The binder covered a largely hydrophobic surface of transcription elongation factor GreA from Katanobacteria, where two exposed loops flank the start of a helix and a strand carries charged side chains along one edge.

Target sequence: MAEKSYLTQAGYKNLKTELTHLKKSARTAVAEKIREARDMGDVLENSVYDSALEEQGYIEGRIGELEEILTNSEIVKKIKGTGIVEIGSTVVVEIGSKKETFTIVGSAEADPIKSIISNESPVGKALLGLKVGDTVEVKTPVFTAKYKVVQIK

Starting minibinder, 82 residues: GLTIPQRAIKFLKSQPGFKERMKEVPKDPEEMAMEFLMILANLPEGEKLMEAMSKKEQKELIRLAKKEAKELIKEIKAEAAQ

The binder's third helix lay across this surface, reaching the target's Pro112 and Ile113 on one side, its Thr140 to Phe143 loop on the other, and its Ile117 and Val123 in between. Nothing here was measured; all structures and outcomes are computed predictions.

## Mutant 1: R21K

R21K was predicted to be indistinguishable in binding from the starting design, which remained the current lead. Arg21, in the binder's second helix, lay against the target's Ile113 and hydrogen-bonded to that residue's backbone and to Ser115. Lysine kept only the packing, which suggests that the long aliphatic stem mattered more than the hydrogen bonds.

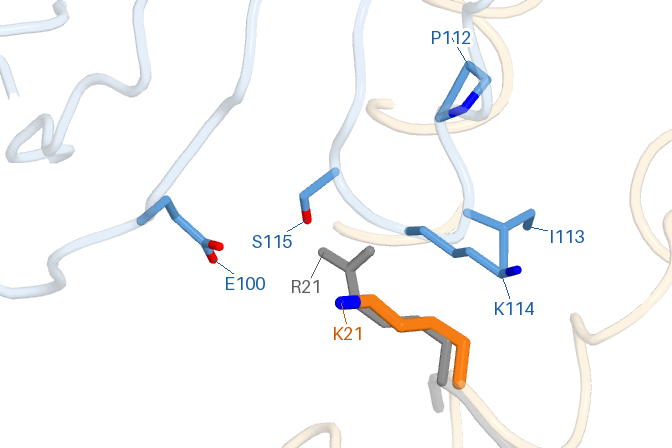
R21K beside the target's Ile113 and Ser115, with the old side chain in gray, the new one in orange and target residues in blue. Here and below, any dashes link polar atoms that lie close in one sampled model; the discussion ignores those that don't recur across predictions.

## Mutant 2: N42Q/K77E

In silico, the affinity of N42Q/K77E improved, and it became the current lead. In the binder's third helix, Asn42 had nestled among the target's Pro112, Ile117 and Val123. Glutamine, a methylene longer, kept those contacts and added hydrogen bonds to Ser121 and the Val123 backbone. Binder position 77, in the fifth helix, made no lasting target contact before or after. Gln42 is the likelier contributor, though the mutations were not tested singly.

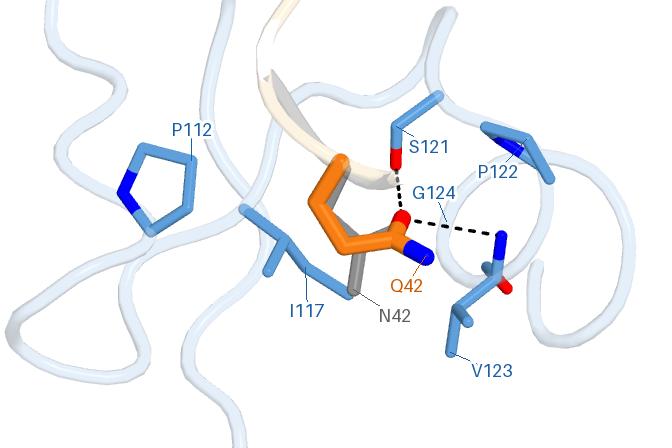
N42Q among the target's Pro112, Ile117, Ser121 and Val123.

## Mutant 3: L61F

I read L61F as a large predicted loss for binding, and it was dropped. Leu61, in the binder's fifth helix, only grazed the target's Val142, yet with phenylalanine the binder could not be placed reliably. So slight a contact does not explain the result; perhaps the ring disturbed the binder's own helix packing.

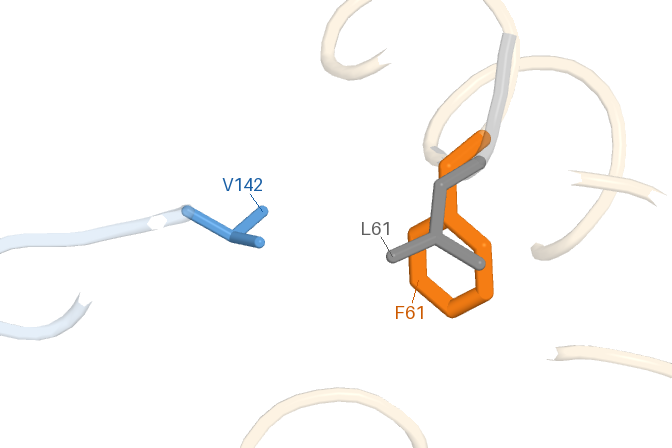
L61F near the target's Val142.

## Mutant 4: Q58L

Q58L came out as probably looser than the current lead in the modelling, so glutamine stayed. From the binder's fifth helix, Gln58 had hydrogen-bonded to the backbone of the target's Pro141 and rested against Val142. The mutant had no dependable pose. Leucine cannot satisfy a backbone carbonyl, which may be why it suited this loop less well.

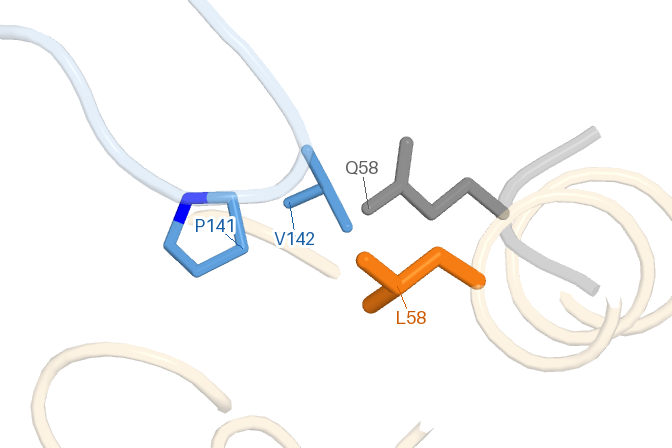
Q58L beside the target's Pro141 and Val142.

## Mutant 5: P26W/M50W

The computed affinity of P26W/M50W declined sharply, and neither mutation was kept. Pro26, in a binder loop, had no persistent target contact, whereas Met50, in the fourth helix, covered the target's Pro141 and Val142. No convincing complex emerged. A rigid indole may not fit where flexible methionine did, but losing the loop proline could also have hurt.

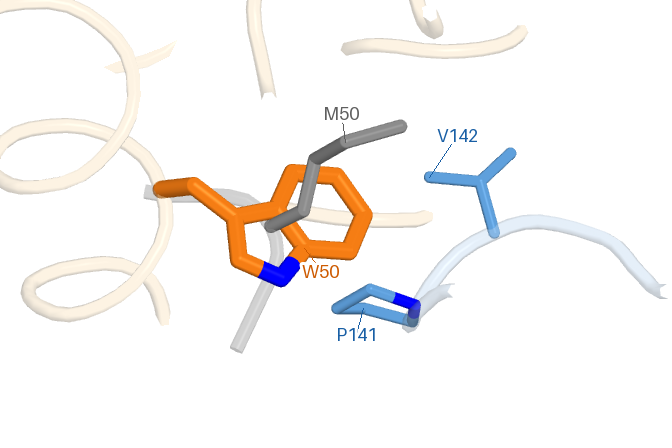
M50W beside the target's Pro141 and Val142.

## Mutant 6: E35Q/Q42N

To my eye, E35Q/Q42N was a predicted loss for binding, and the current lead stood. In the binder's third helix, Gln35 replaced a like-charge encounter with the target's Glu100 by a hydrogen bond. Asn42 kept the packing and the bond to the target's Ser121 but missed the Val123 backbone. The binder's Leu37 and Ala41 also gained contacts with the target's Val142 and Phe143, respectively. I suspect the shortening at position 42, since the other changes look benign, but the pair cannot prove it.

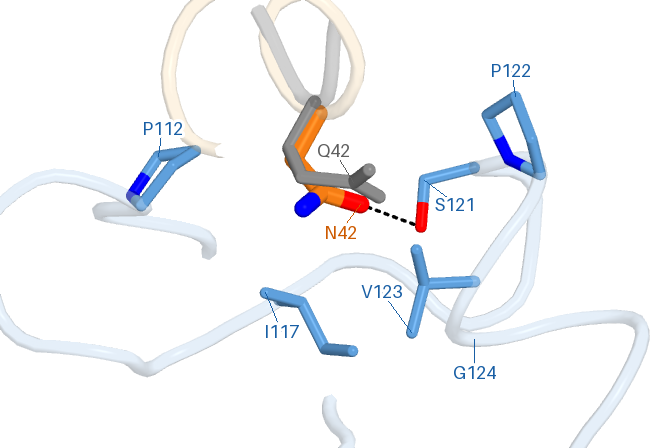
Q42N among the target's Pro112, Ile117, Ser121 and Val123.

## Mutant 7: R21S

R21S was predicted to bind far more loosely and was discarded. In the current lead, the binder's Arg21 formed a salt bridge with the target's Glu100 besides engaging Ile113 and Ser115. With serine, the binder's placement became uncertain. Since lysine had been tolerated earlier, I infer that this position needs enough length to lie along Ile113.

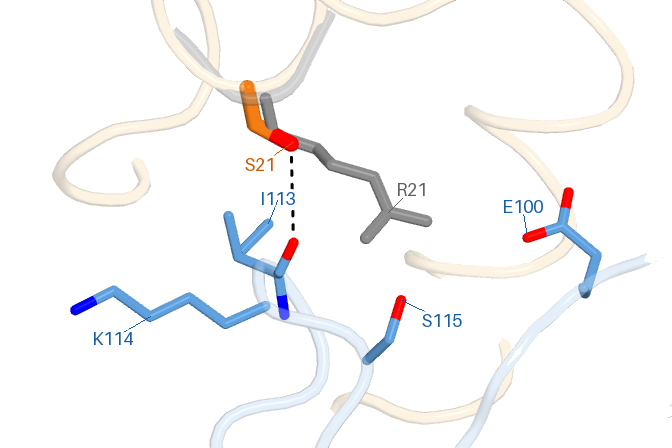
R21S near the target's Glu100, Ile113 and Ser115.

## Mutant 8: L43K

Modelled affinity fell steeply with L43K, which was not retained. Leu43, in the loop after the binder's third helix, had leaned on the target's Pro112, and the lysine version found no trustworthy pose. A proline ring offers nothing to compensate a charge, so the cost of stripping water from lysine is a plausible cause.

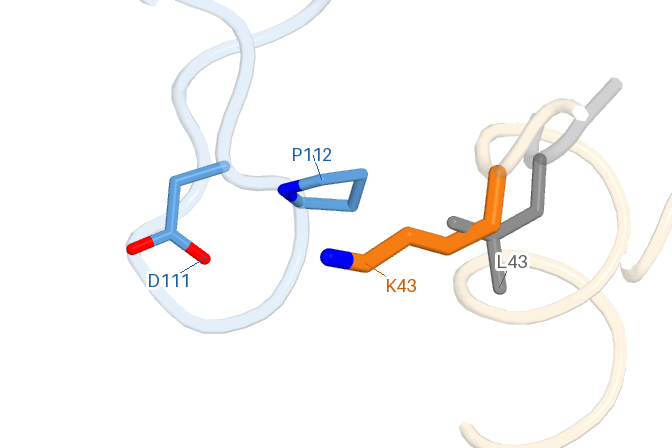
L43K beside the target's Asp111 and Pro112.

## Mutant 9: E35Y

As I read the prediction, E35Y was a non-event for binding, leaving the current lead unchanged. The binder's Glu35 sat near the similarly charged Glu100 of the target, while tyrosine lay against that residue and hydrogen-bonded to it. Meanwhile the binder's Arg21 lost its bond to the target's Ser115, possibly cancelling any local benefit.

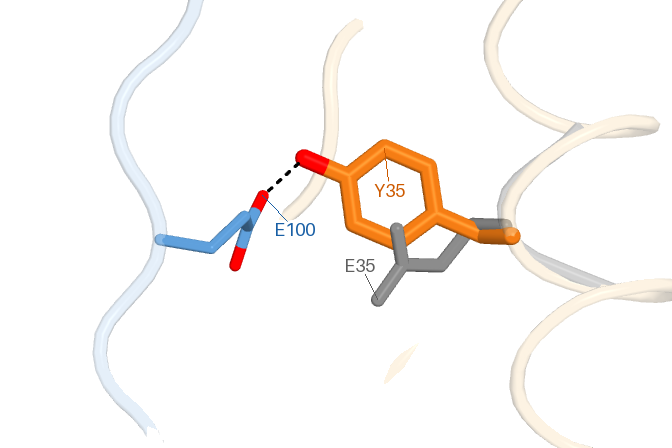
E35Y next to the target's Glu100.

## Mutant 10: A41I

A41I was modelled as probably tighter than the current lead and was carried forward alongside N42Q/K77E. Ala41, in the binder's third helix, touched only the target's Thr140. Isoleucine reached Phe143 as well, and the binder's Leu37 picked up the target's Val142. The branched hydrophobic side chain seems to have filled space that a methyl group left open.

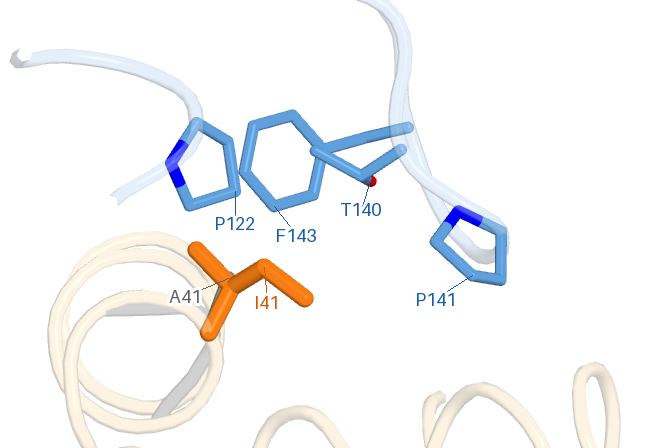
A41I beside the target's Thr140 and Phe143.

## Mutant 11: I41M

In silico, I41M lost a great deal of affinity against the new lead, so isoleucine stayed. Methionine still met the target's Thr140 but exchanged Phe143 for Pro141. Hydrophobicity alone was apparently insufficient: compact isoleucine held its bulk against the aromatic ring, whereas the longer, flexible chain settled elsewhere.

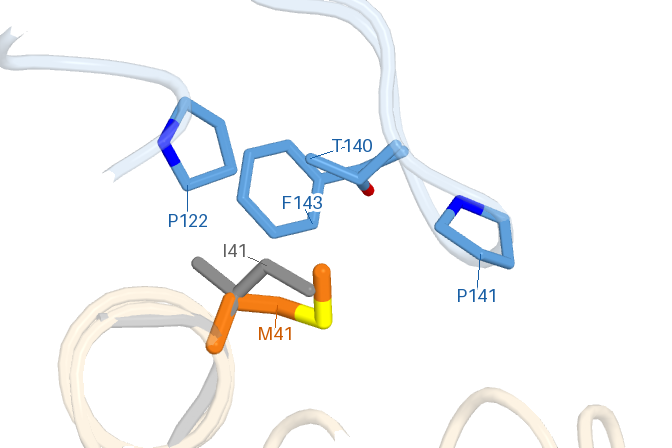
I41M among the target's Thr140, Pro141 and Phe143.

## Mutant 12: E31Q/E35D

I would call E31Q/E35D neutral for predicted binding, and it was not adopted. In the binder's third helix, position 31 only brushed the target's Lys98 before and after. Asp35 traded the proximity to the target's Glu100 for a salt bridge with Lys98, while the binder's Leu37 slipped off Val142. Salt bridges at an interface's edge often bring little because water competes for the charges, which may apply here.

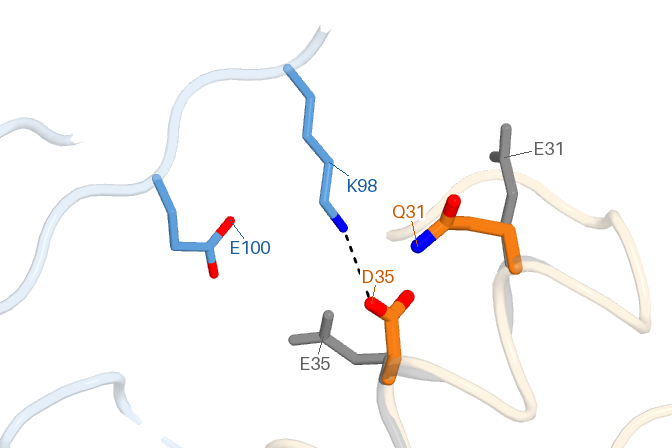
E31Q/E35D near the target's Lys98 and Glu100.

## Mutant 13: I41L/E47A

I41L/E47A was computed to be much looser than the current lead and was set aside. The binder's Ile41 had fitted against the target's Thr140 and Phe143, and its Glu47, in the fourth helix, against Pro122. The mutant gave no reliable complex. Leucine's different branching may have spoiled the fit, alanine may have uncovered Pro122, or both.

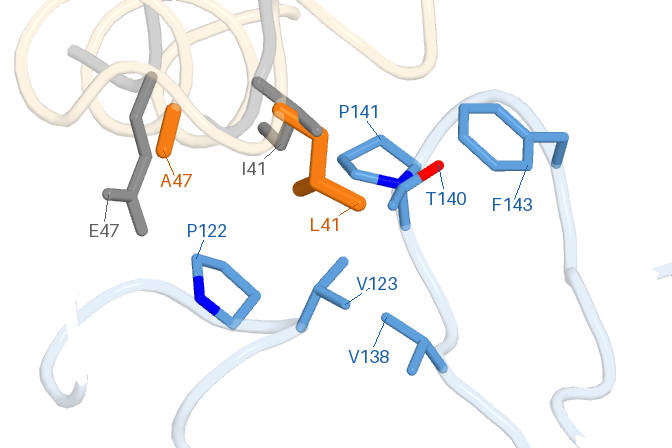
I41L/E47A with the target's Pro122, Thr140 and Phe143.

## Mutant 14: M34E/Q58P

Predicted affinity declined with M34E/Q58P, and the current lead held. Met34, in the binder's third helix, had covered the target's Phe143, but glutamate made no sustained contact. The binder's Gln58 had touched the target's Pro141 and Val142, while proline reached only Pro141. Both mutations thinned the packing around this loop, and proline may also have strained the fifth helix, so I cannot divide the blame.

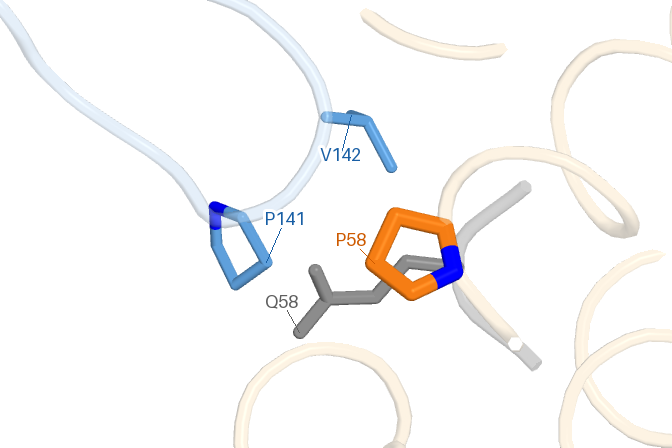
Q58P beside the target's Pro141 and Val142.

## Mutant 15: L43F

The way I see it, L43F was a large predicted gain for binding, and it became the current lead. Where the binder's Leu43 had touched only the target's Pro112, phenylalanine spanned Pro112 and Ile113, although the binder's Leu37 lost touch with Val142. Together with the lysine result, this suggests that the target's loop rewards a broad nonpolar face.

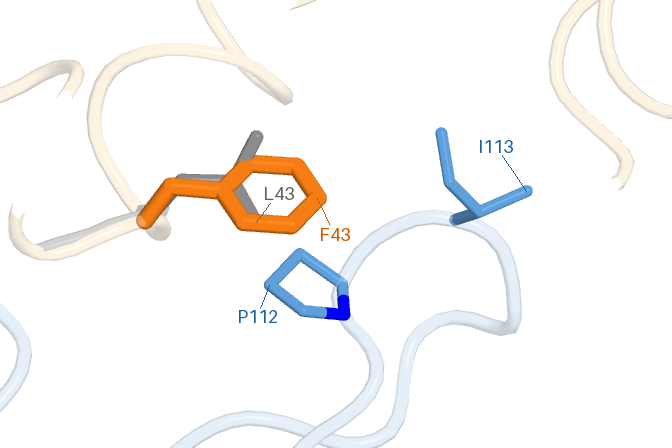
L43F against the target's Pro112 and Ile113, with the old binder laid onto the new pose.

## Mutant 16: E51K

E51K was probably indistinguishable from the current lead in modelled binding and was not taken up. Position 51, in the binder's fourth helix, merely skimmed the target's Pro141 as either residue. With no charged partner there, reversing the charge presumably had little to act on.

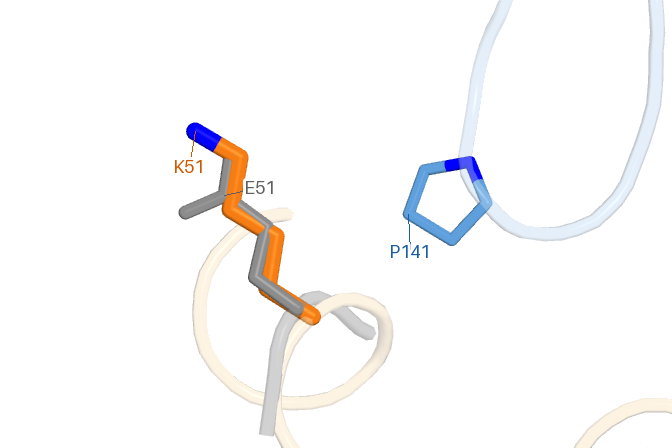
E51K near the target's Pro141.

## Mutant 17: Q42F

The computed affinity of Q42F dropped far below that of the current lead, and glutamine was retained. The binder's Gln42 sat among the target's Pro112, Ile117 and Val123, by now hydrogen-bonding only to Ser121. Phenylalanine kept the packing and even reached the target's Phe102, but gave up that bond, and the binder's Arg21 lost its salt bridge to Glu100. The site seems to prefer a slender side chain with a polar tip.

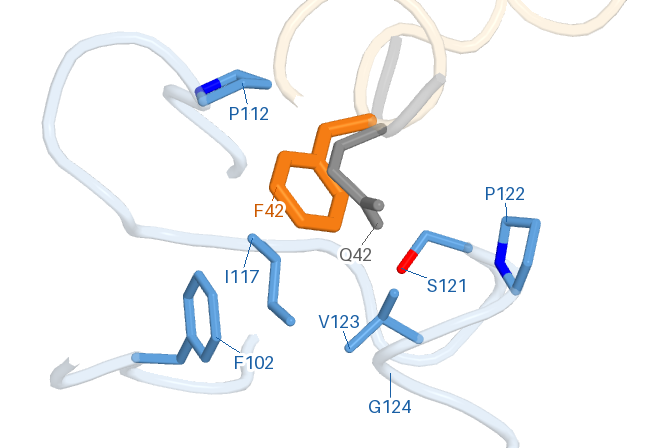
Q42F among the target's Phe102, Pro112, Ile117, Ser121 and Val123.

## The design and its target

The best design carried A41I/N42Q/L43F/K77E and was predicted to bind far better than the start, with a confidently modelled interface.

Final sequence: GLTIPQRAIKFLKSQPGFKERMKEVPKDPEEMAMEFLMILIQFPEGEKLMEAMSKKEQKELIRLAKKEAKELIKEIEAEAAQ

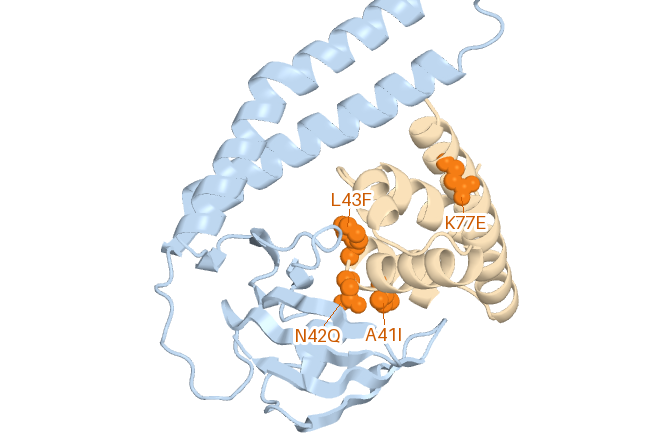
The final complex, with the target in pale blue, the binder in pale orange and side chains that differ from the start as orange spheres.

The predictions favor an interface built around binder positions 41 to 43: isoleucine against the target's Thr140 and Phe143, glutamine reaching Ser121 amid nonpolar neighbours, and phenylalanine across Pro112 and Ile113. They also favor a long side chain, arginine or lysine, at binder position 21 beside the target's Ile113, and glutamine at 58 beside Pro141 and Val142. The binder's Met34, Glu47 and Met50 look worth keeping, though that evidence came only from paired mutations.

Changing charges at binder positions 31, 35 and 51 brought no evident benefit. The predictions argue against serine at 21, methionine at 41, lysine at 43, leucine at 58 and phenylalanine at 42 or 61. They favor added hydrophobic bulk only where its shape matches the target's loops and it displaces no useful polar group.